# Redesigning a nanobody against a DUF4431 protein

The target is a DUF4431 domain-containing protein from Steroidobacteraceae.

Target sequence: MLFSPALPAVALEYACLQYGPIDIAGTIVRHTYAGPPDYESVTKGDEPRTVWVLQLDERICVDANTRYPREVIQLEIELALTPEQFQRYRDLLGQRVRVSGELKHGGANYQKRLVIDPNDIEKTRLLP

Starting nanobody, numbered sequentially along the chain like the target: EVQLVESGGGLVQAGGSLRLSCVASGITLKNNMLAWYRQPPGNERDWVATIGVTLTQWADSVKGRFTVSRDNAKNTLYLQMNSLEPEDTATYYCWDFNNRIWGQGTLVTVSS

Modelled complex:
Amino acid sequence: MLFSPALPAVALEYACLQYGPIDIAGTIVRHTYAGPPDYESVTKGDEPRTVWVLQLDERICVDANTRYPREVIQLEIELALTPEQFQRYRDLLGQRVRVSGELKHGGANYQKRLVIDPNDIEKTRLLP
Amino acid sequence: EVQLVESGGGLVQAGGSLRLSCVASGITLKNNMLAWYRQPPGNERDWVATIGVTLTQWADSVKGRFTVSRDNAKNTLYLQMNSLEPEDTATYYCWDFNNRIWGQGTLVTVSS
């Protein structure tokens, strides 16, 4: 069996962000979408569902790991807020914030492919 | 012409500290998203930490022990490594997400 040398530039994949702990800034925006029973239209009687997302200043990608797939070209990260956190952070809607938390992949329970479980959210004046 | 050059690696005893530097030439690091990776002997390249203008991340294995920072005036990315363990033995590489360029690496050996 012959050992084939890998070309340095071709053999190296470009790197992306990682799932896991992250500290990241962006703007909190609200999205509303149609929920049960049909997930089609609020005006046709489906329940409105609201999520908060962190809108980013730049596109990101996230490398796959053993649990989660690779994601590319994402501009929004969903905030996985408890009811208590929604109340605590109510005044931050529409504001630029810094979020510390756990970056994960969304599943059936989330609207966005990327999700943060926040540990803390603070208003910030930092621009990108 | 365009390159990232790591330095500061060496032999250190467990519990010790090192600071790695990654100096860029031919490009500027300001406003770029930058990372440190490491490749243990005989293994794949593993992510260590990332720093951008708006974000930071770190691997669980280095949380609380390593700190990533940069000095834009010196066009340099840093990795401060404290409480080093033998499992931290690796060649450490810097990465620039915006220019998609790797450094050549610096070897860190942590002895028990």
């Amino acid at each position: 069996m012959l050992f084939s040398p890998a070309l340095p530039a071709v053999a190296l994949e470009y790197a992306c962000l990682q799932y896991g702990p992250i500290d990241i800034a962006g703007t909190i925006v609200r999205h509303t979408y149609a929920g049960p029973p049909d997930y089609e239209s609020v005006t046709k009687g489906d329940e409105p569902r609201t999520v908060w997302v962190l809108q980013l200043d730049e596109r990101i990608c996230v490398d796959a790991n053993t649990r989660y797939p690779r994601e590319v070209i994402q501009l929004e990260i969903e905030l996985a807020l408890t009811p208590e956190q929604f109340q605590r952070y109510r005044d931050l809607l529409g504001q630029r914030v810094r979020v510390s938390g756990e970056l994960k992949h969304g599943g059936a329970n989330y609207q966005k492919r990327l999700v943060i479980d926040p540990n803390d959210i603070e208003k910030t004046r930092l621009l990108p | 012409e365009v390159q990232l050059v790591e330095s500061g690696g060496g032999l250190v005893q467990a519990g010790g500290s090192l600071r790695l530097s990654c100096v860029a030439s031919g490009i500027t690091l300001k406003n770029n998203m930058l990372a440190w990776y490491r490749q243990p002997p005989g293994n794949e390249r593993d992510w260590v930490a990332t720093i951008g203008v708006t974000l930071t991340q770190w691997a669980d294995s280095v949380k609380g022990r390593f700190t990533v920072s940069r000095d834009n005036a010196k066009n340099t990315l840093y990795l401060q490594m404290n409480s080093l363990e033998p499992e931290d033995t690796a060649t450490y590489y810097c990465w620039d997400f915006n220019n998609r360029i790797w450094g050549q690496g610096t070897l860190v050996t942590v002895s028990s």

Every complex here is a computed model, and every binding outcome is a prediction rather than a measurement.

## Leu55→Val/Thr56→Ser

Do these CDR2 changes improve, impair or maintain binding?

Prediction: They likely improve it, making this variant the incumbent. Val55 keeps leucine's contacts with target Leu17 and Ile24 and adds Ile22, so the shorter, branched side chain may fit this hydrophobic patch better. Ser56 preserves the backbone hydrogen bond to target Asp23, although binder Trp58 loses contact with target Pro21.

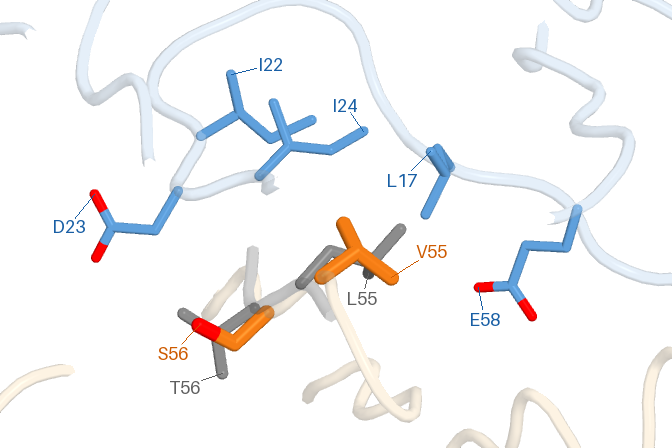
Leu55→Val/Thr56→Ser near target Leu17, Ile22, Asp23 and Ile24, with old side chains gray, new ones orange and target residues blue. Here and below, any dashes link polar atoms that lie close in one sampled model; a bond that most other predictions lack is treated as absent in the text.

## Ser56→Thr/Gln57→Asn

How do these changes affect the favourability of binding?

Prediction: It falls sharply, and no reliable complex emerges. The incumbent's Gln57 lies against target Leu17, Gln18 and Ile22 and hydrogen-bonds to the backbone at Gln18 and Pro21. Asparagine retains the amide and Thr56 restores a starting residue, so the contacts do not explain such a loss.

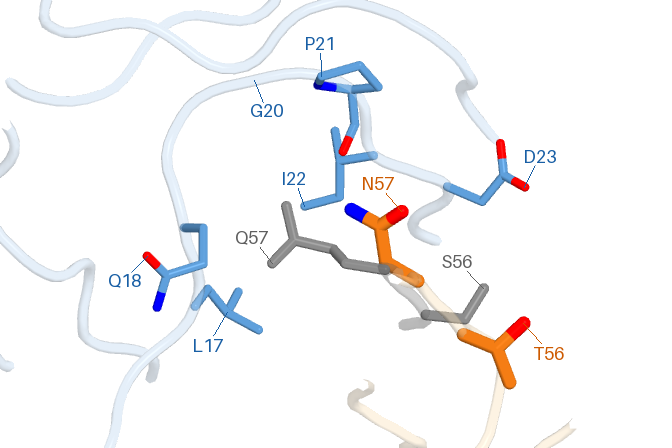
Ser56→Thr/Gln57→Asn, overlaid on the earlier pose, near target Gln18, Pro21 and Asp23.

## Gln57→Phe/Phe97→Val

Does this pair make the binder less effective?

Prediction: Yes, far less, with no dependable pose. Phenylalanine cannot reproduce the hydrogen bonds of Gln57, which may be the main cost. In CDR3, valine also removes the ring that rests on target Ala15 and Cys16.

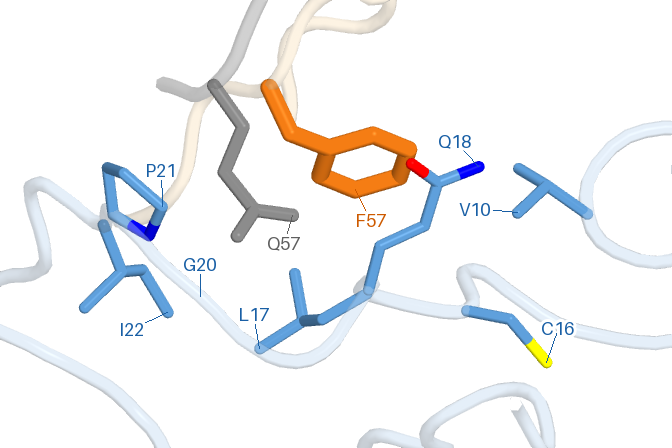
Gln57→Phe near target Leu17, Gln18, Pro21 and Ile22.

## Thr54→Arg/Trp95→Val/Arg100→Met

Is binding improved, impaired or maintained here?

Prediction: It is likely much impaired, and the pose is uncertain. Binder Thr54 sits against target Ala25, pairing backbone to backbone, where arginine may be too large. In CDR3, Trp95 covers target Tyr14 and Ala15, and Arg100 also touches Tyr14, so both ends of the interface are disturbed together.

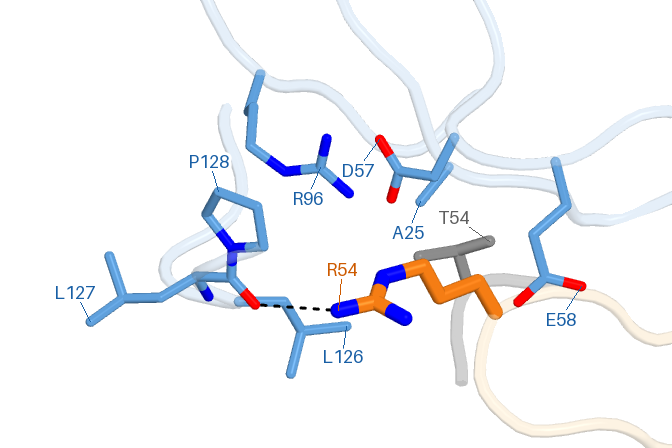
Thr54→Arg near target Ala25, Asp57, Glu58 and Arg96.

## Met33→Val/Val53→Trp/Arg100→Lys

What happens to the favourability of binding?

Prediction: It goes down, without a well-defined complex. Valine shortens the CDR1 side chain that reaches target Leu17, tryptophan adds bulk beside target Pro128, and lysine keeps the charge beside target Tyr14. Lost packing or crowding could be responsible.

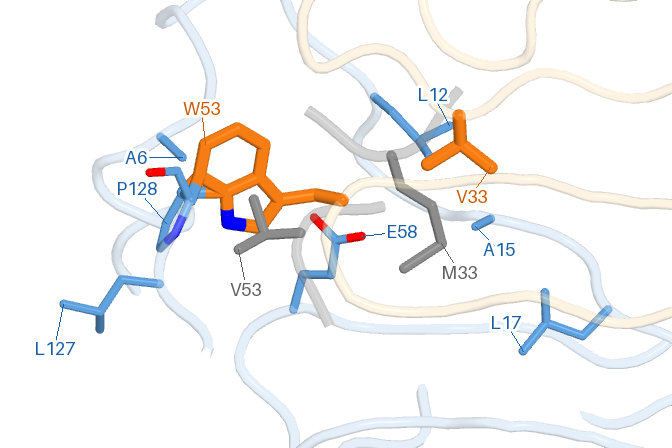
Met33→Val/Val53→Trp near target Ala15, Leu17 and Pro128.

## Asn31→Val/Thr50→Val

Do two new valines leave the binder less effective?

Prediction: Yes, and its placement becomes uncertain. Asn31 in CDR1 only grazes target Pro128, as Thr50 in CDR2 does target Leu17. Both changes remove polar groups, but these faint contacts do not account for the result.

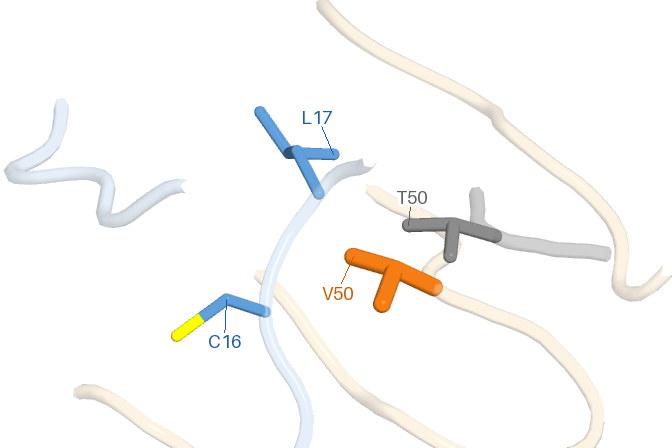
Thr50→Val near target Cys16 and Leu17.

## Val53→Ile/Thr54→Asn/Val55→Asn

Does this CDR2 trio help, harm or preserve binding?

Prediction: It likely harms it greatly, leaving no credible pose. Asn55 would put a polar amide among target Leu17, Ile22 and Ile24, plausibly a poor substitute for valine. The neighbouring changes, at contacts with target Pro128 and Ala25, may contribute.

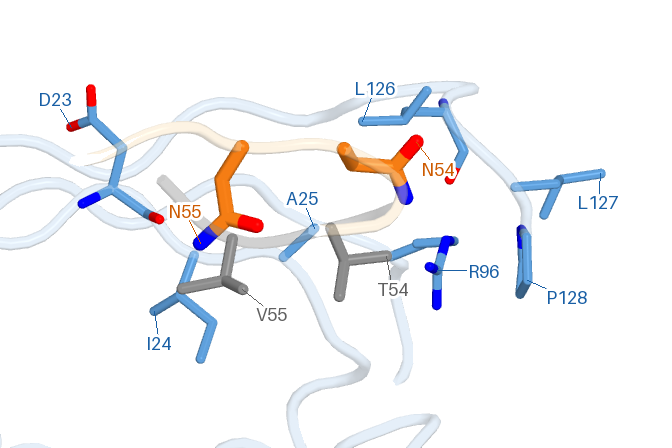
Thr54→Asn/Val55→Asn, overlaid on the earlier pose, near target Asp23, Ile24 and Ala25.

## Val53→Leu/Gln57→Asn/Phe97→Asn

How does the favourability of binding respond?

Prediction: It rises sharply, and this variant becomes the incumbent. Position 53 trades its contact with target Pro128 for a backbone hydrogen bond to Glu58, which binder Thr54 now also engages through both backbone and side chain. Asn57 retains the bonds to the target backbone at Gln18 and Pro21, while binder Trp58 gains backbone pairing with Pro21. Asn97 touches target Tyr14 instead of Ala15 and Cys16.

The added hydrogen bonds may outweigh the lost packing, including that of binder Met33 and Tyr37. No single change earns the credit, and Asn57 fared poorly with Thr56 earlier, so context seems to matter.

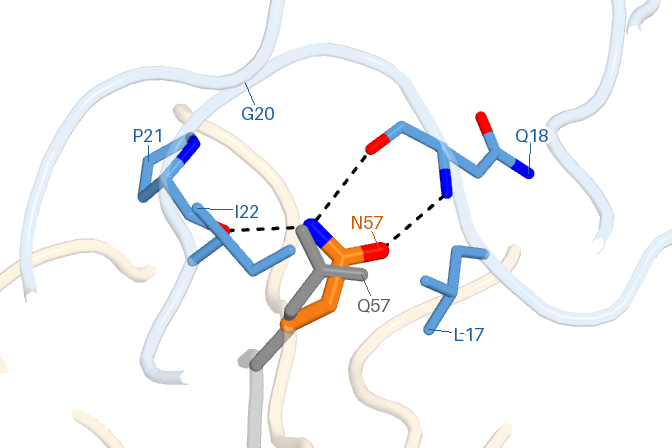
Gln57→Asn near target Leu17, Gln18, Pro21 and Ile22.

## Gly52→Leu/Asn57→Tyr

Is the binder less effective with these larger residues?

Prediction: Yes, much less, and no reliable complex forms. Tyrosine replaces the amide that bonds to the target backbone at Gln18 and Pro21. Binder Gly52 just brushes target Glu58, and leucine might crowd that spot or restrict CDR2's shape.

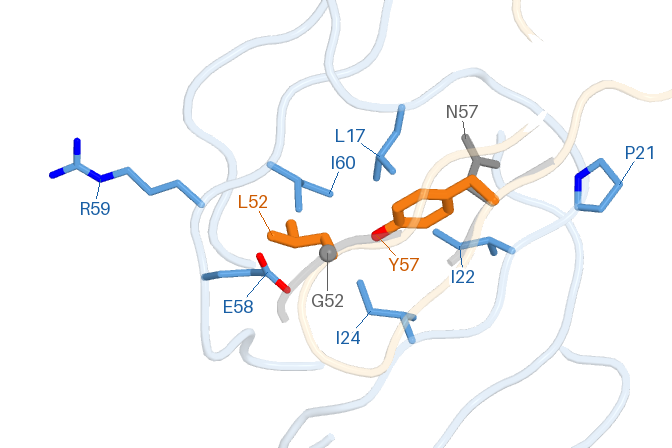
Gly52→Leu/Asn57→Tyr, overlaid on the earlier pose, near target Leu17, Pro21 and Glu58.

## Met33→Gly/Leu53→Thr/Asn57→Gly

Do these smaller residues improve, impair or maintain binding?

Prediction: They likely impair it severely, with the pose unresolved. Gly57 has no side chain to bond to the target backbone or rest on Leu17, a plausible cause. Binder Met33 and Leu53, both near target Glu58, lose hydrophobic bulk too.

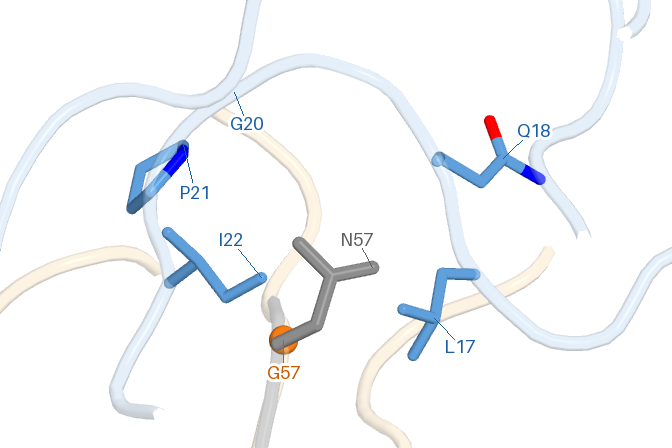
Asn57→Gly, overlaid on the earlier pose, near target Leu17, Gln18 and Pro21.

## Leu53→Val/Ser56→Thr/Asn98→Asp

Which way does the favourability of binding move?

Prediction: It goes down. Val53 loses the backbone hydrogen bond to target Glu58, perhaps because branching near the backbone shifts the loop. Thr56 still pairs with target Asp23, and binder position 98 makes no lasting contact before or after, so the lost bond is the most visible explanation.

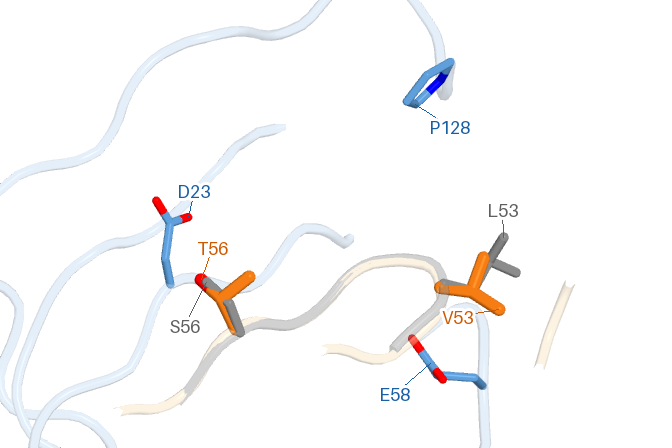
Leu53→Val/Ser56→Thr near target Asp23, Glu58 and Pro128.

## Gly52→Tyr/Ser56→Leu/Asn57→Lys

Do these CDR2 changes reduce the binder's effectiveness?

Prediction: Yes, greatly, and the model finds no dependable pose. Lysine can donate hydrogen bonds, but it is longer than Asn57, charged and unable to accept them. Tyr52 adds bulk near target Glu58, while Leu56 offers nothing polar to target Asp23.

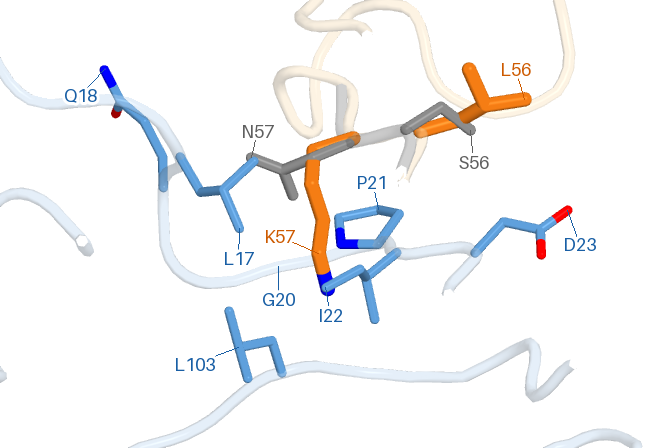
Ser56→Leu/Asn57→Lys, overlaid on the earlier pose, near target Gln18, Pro21 and Asp23.

## Gly52→Arg/Leu53→Ala/Val55→Thr

Should we expect better, worse or unchanged binding?

Prediction: Likely far worse, with no settled complex. Threonine matches the shape of Val55 but brings a hydroxyl to target Leu17, Ile22 and Ile24. Arg52 could in principle pair with target Glu58, yet any benefit may be outweighed by its bulk, that hydroxyl or the trimming of Leu53.

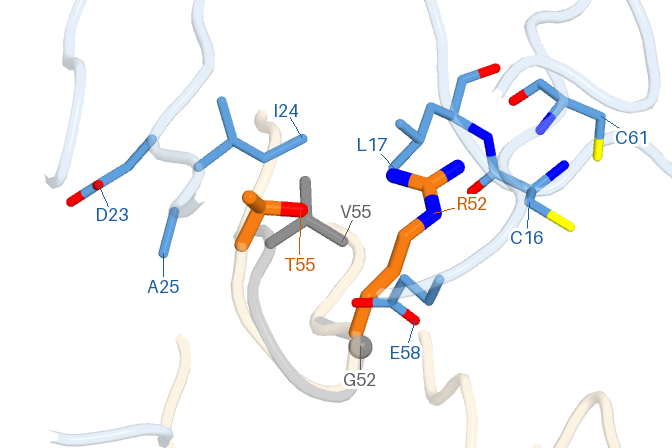
Gly52→Arg/Val55→Thr, overlaid on the earlier pose, near target Leu17, Ile24 and Glu58.

## Leu53→Val/Thr54→Ile/Asn97→Phe

How is the favourability of binding affected?

Prediction: It drops steeply, and the pose is uncertain. Val53 and Phe97 restore starting residues, while isoleucine removes the Thr54 hydroxyl that bonds to target Glu58. Together, the two CDR2 changes may dismantle the hydrogen bonds around that acid.

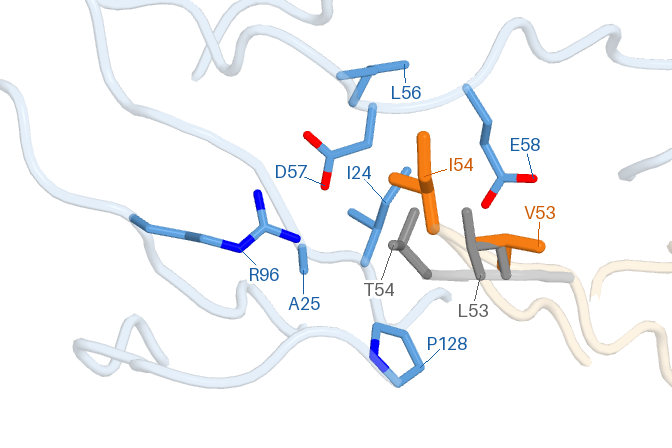
Leu53→Val/Thr54→Ile, overlaid on the earlier pose, near target Ala25, Asp57 and Glu58.

## Gly52→Asp/Thr54→Val

Is the binder less effective with this pair?

Prediction: Yes, far less, with no trustworthy placement. Valine keeps the shape of Thr54 but lacks its hydroxyl for target Glu58, and Asp52 would bring a negative charge near the same acid. Either could be costly.

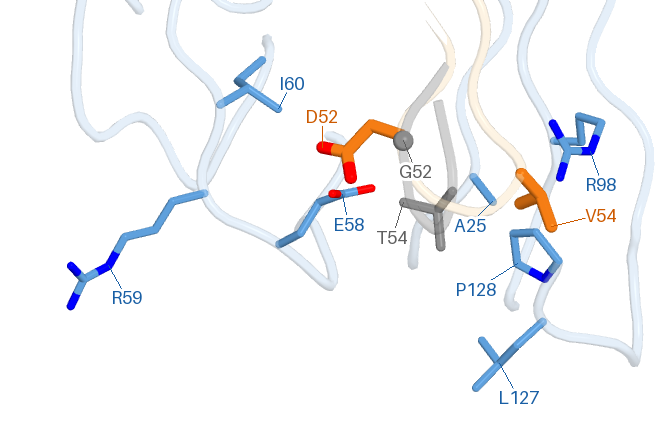
Gly52→Asp/Thr54→Val, overlaid on the earlier pose, near target Ala25, Glu58 and Arg98.

## Ser56→Arg/Arg100→Gln

Do these changes improve, impair or maintain binding?

Prediction: They likely improve it greatly, giving a new incumbent. Arg56 keeps the backbone pairing with target Asp23 and adds packing and a salt bridge to it, which may outweigh the nearby like charge of target Arg98. In CDR3, Gln100 settles against target Val10, which arginine only skimmed. Binder Thr54 also regains packing on target Ala25 and adds a backbone hydrogen bond to Arg98. The salt bridge is an attractive explanation, but its effect is not isolated.

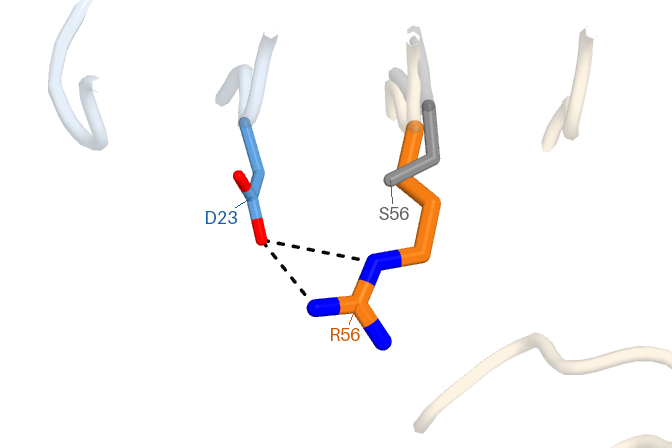
Ser56→Arg beside target Asp23.

## Val55→Leu/Arg56→Ile

What do these changes do to the favourability of binding?

Prediction: They lower it sharply. Ile56 keeps the backbone pairing with target Asp23 but loses the salt bridge, and Leu55 again misses target Ile22. Binder Thr54 also loses its bonds to target Glu58 and its contact with Asp57, suggesting that the disturbance spreads along CDR2.

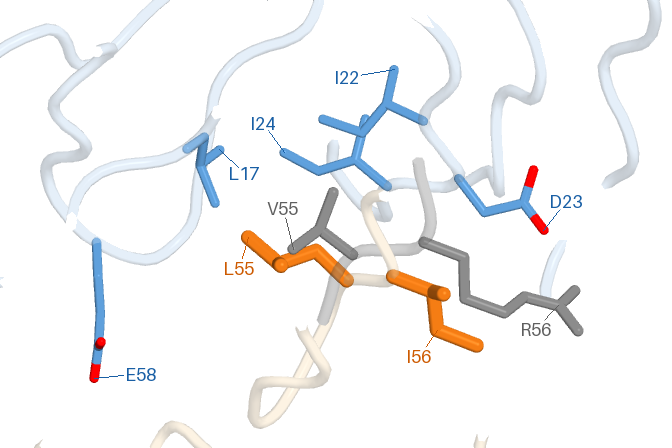
Val55→Leu/Arg56→Ile near target Leu17, Ile22, Asp23 and Glu58.

## Asn57→Ile/Trp58→Met

Does this pair make the binder less effective?

Prediction: Yes, much less, and no reliable pose remains. Isoleucine cannot make the side-chain hydrogen bonds of Asn57. Methionine could keep the backbone pairing with target Pro21, but lacks the broad ring with which Trp58 covers Pro21, Ile22 and Asp23.

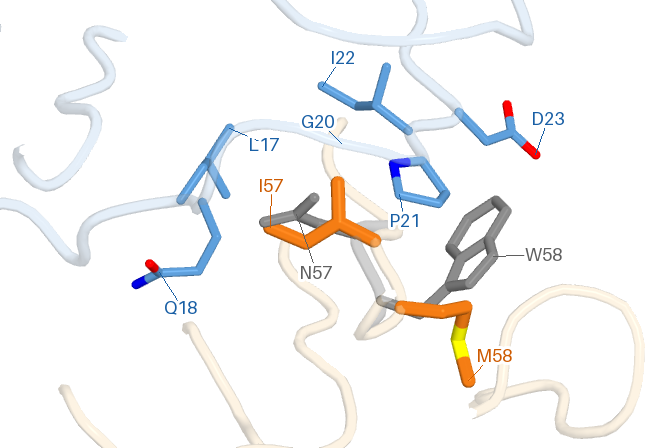
Asn57→Ile/Trp58→Met, overlaid on the earlier pose, near target Gln18, Pro21, Ile22 and Asp23.

## What this target wants from a binder

The best design carries Val53→Leu/Leu55→Val/Thr56→Arg/Gln57→Asn/Phe97→Asn/Arg100→Gln. It is predicted to bind far better than the start, with a confidently modelled interface.

Final sequence: EVQLVESGGGLVQAGGSLRLSCVASGITLKNNMLAWYRQPPGNERDWVATIGLTVRNWADSVKGRFTVSRDNAKNTLYLQMNSLEPEDTATYYCWDNNNQIWGQGTLVTVSS

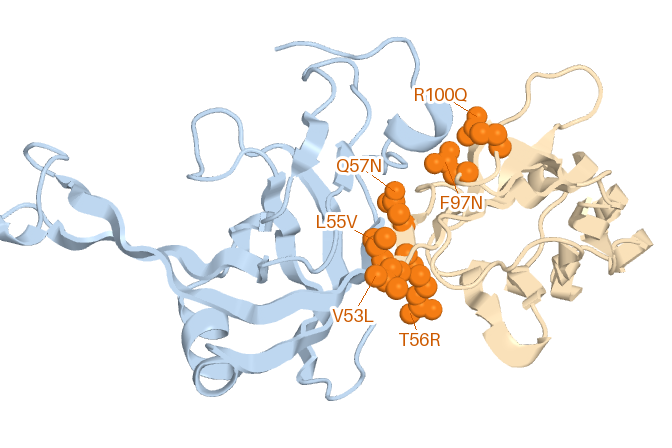
The final complex, with the target pale blue, the binder pale orange and side chains that differ from the start as orange spheres.

The predictions favor a CDR2 that runs along the target's strand, with binder positions 54, 56 and 58 pairing backbone to backbone with Ala25, Asp23 and Pro21. Its side chains match their surroundings: a small hydroxyl at 54 for target Glu58, a compact hydrophobe at 55 for Leu17, Ile22 and Ile24, a positive charge at 56 for Asp23, an amide at 57 for the target backbone, and a broad aromatic at 58.

Around this core, the favored design has Leu53 in CDR2, and its CDR3 amides Asn97 and Gln100 touch target Ala15 and Val10. In the framework, Trp47 rests on target Gln18 and Lys63 forms a salt bridge with target Glu102.

The predictions argue against replacing binder Gly52 or Thr54, making position 55 polar, or removing the amide at 57. Since every variant combines changes, these preferences are inferences, best supported at 57, where five different non-amide residues all appear in variants predicted to bind far worse.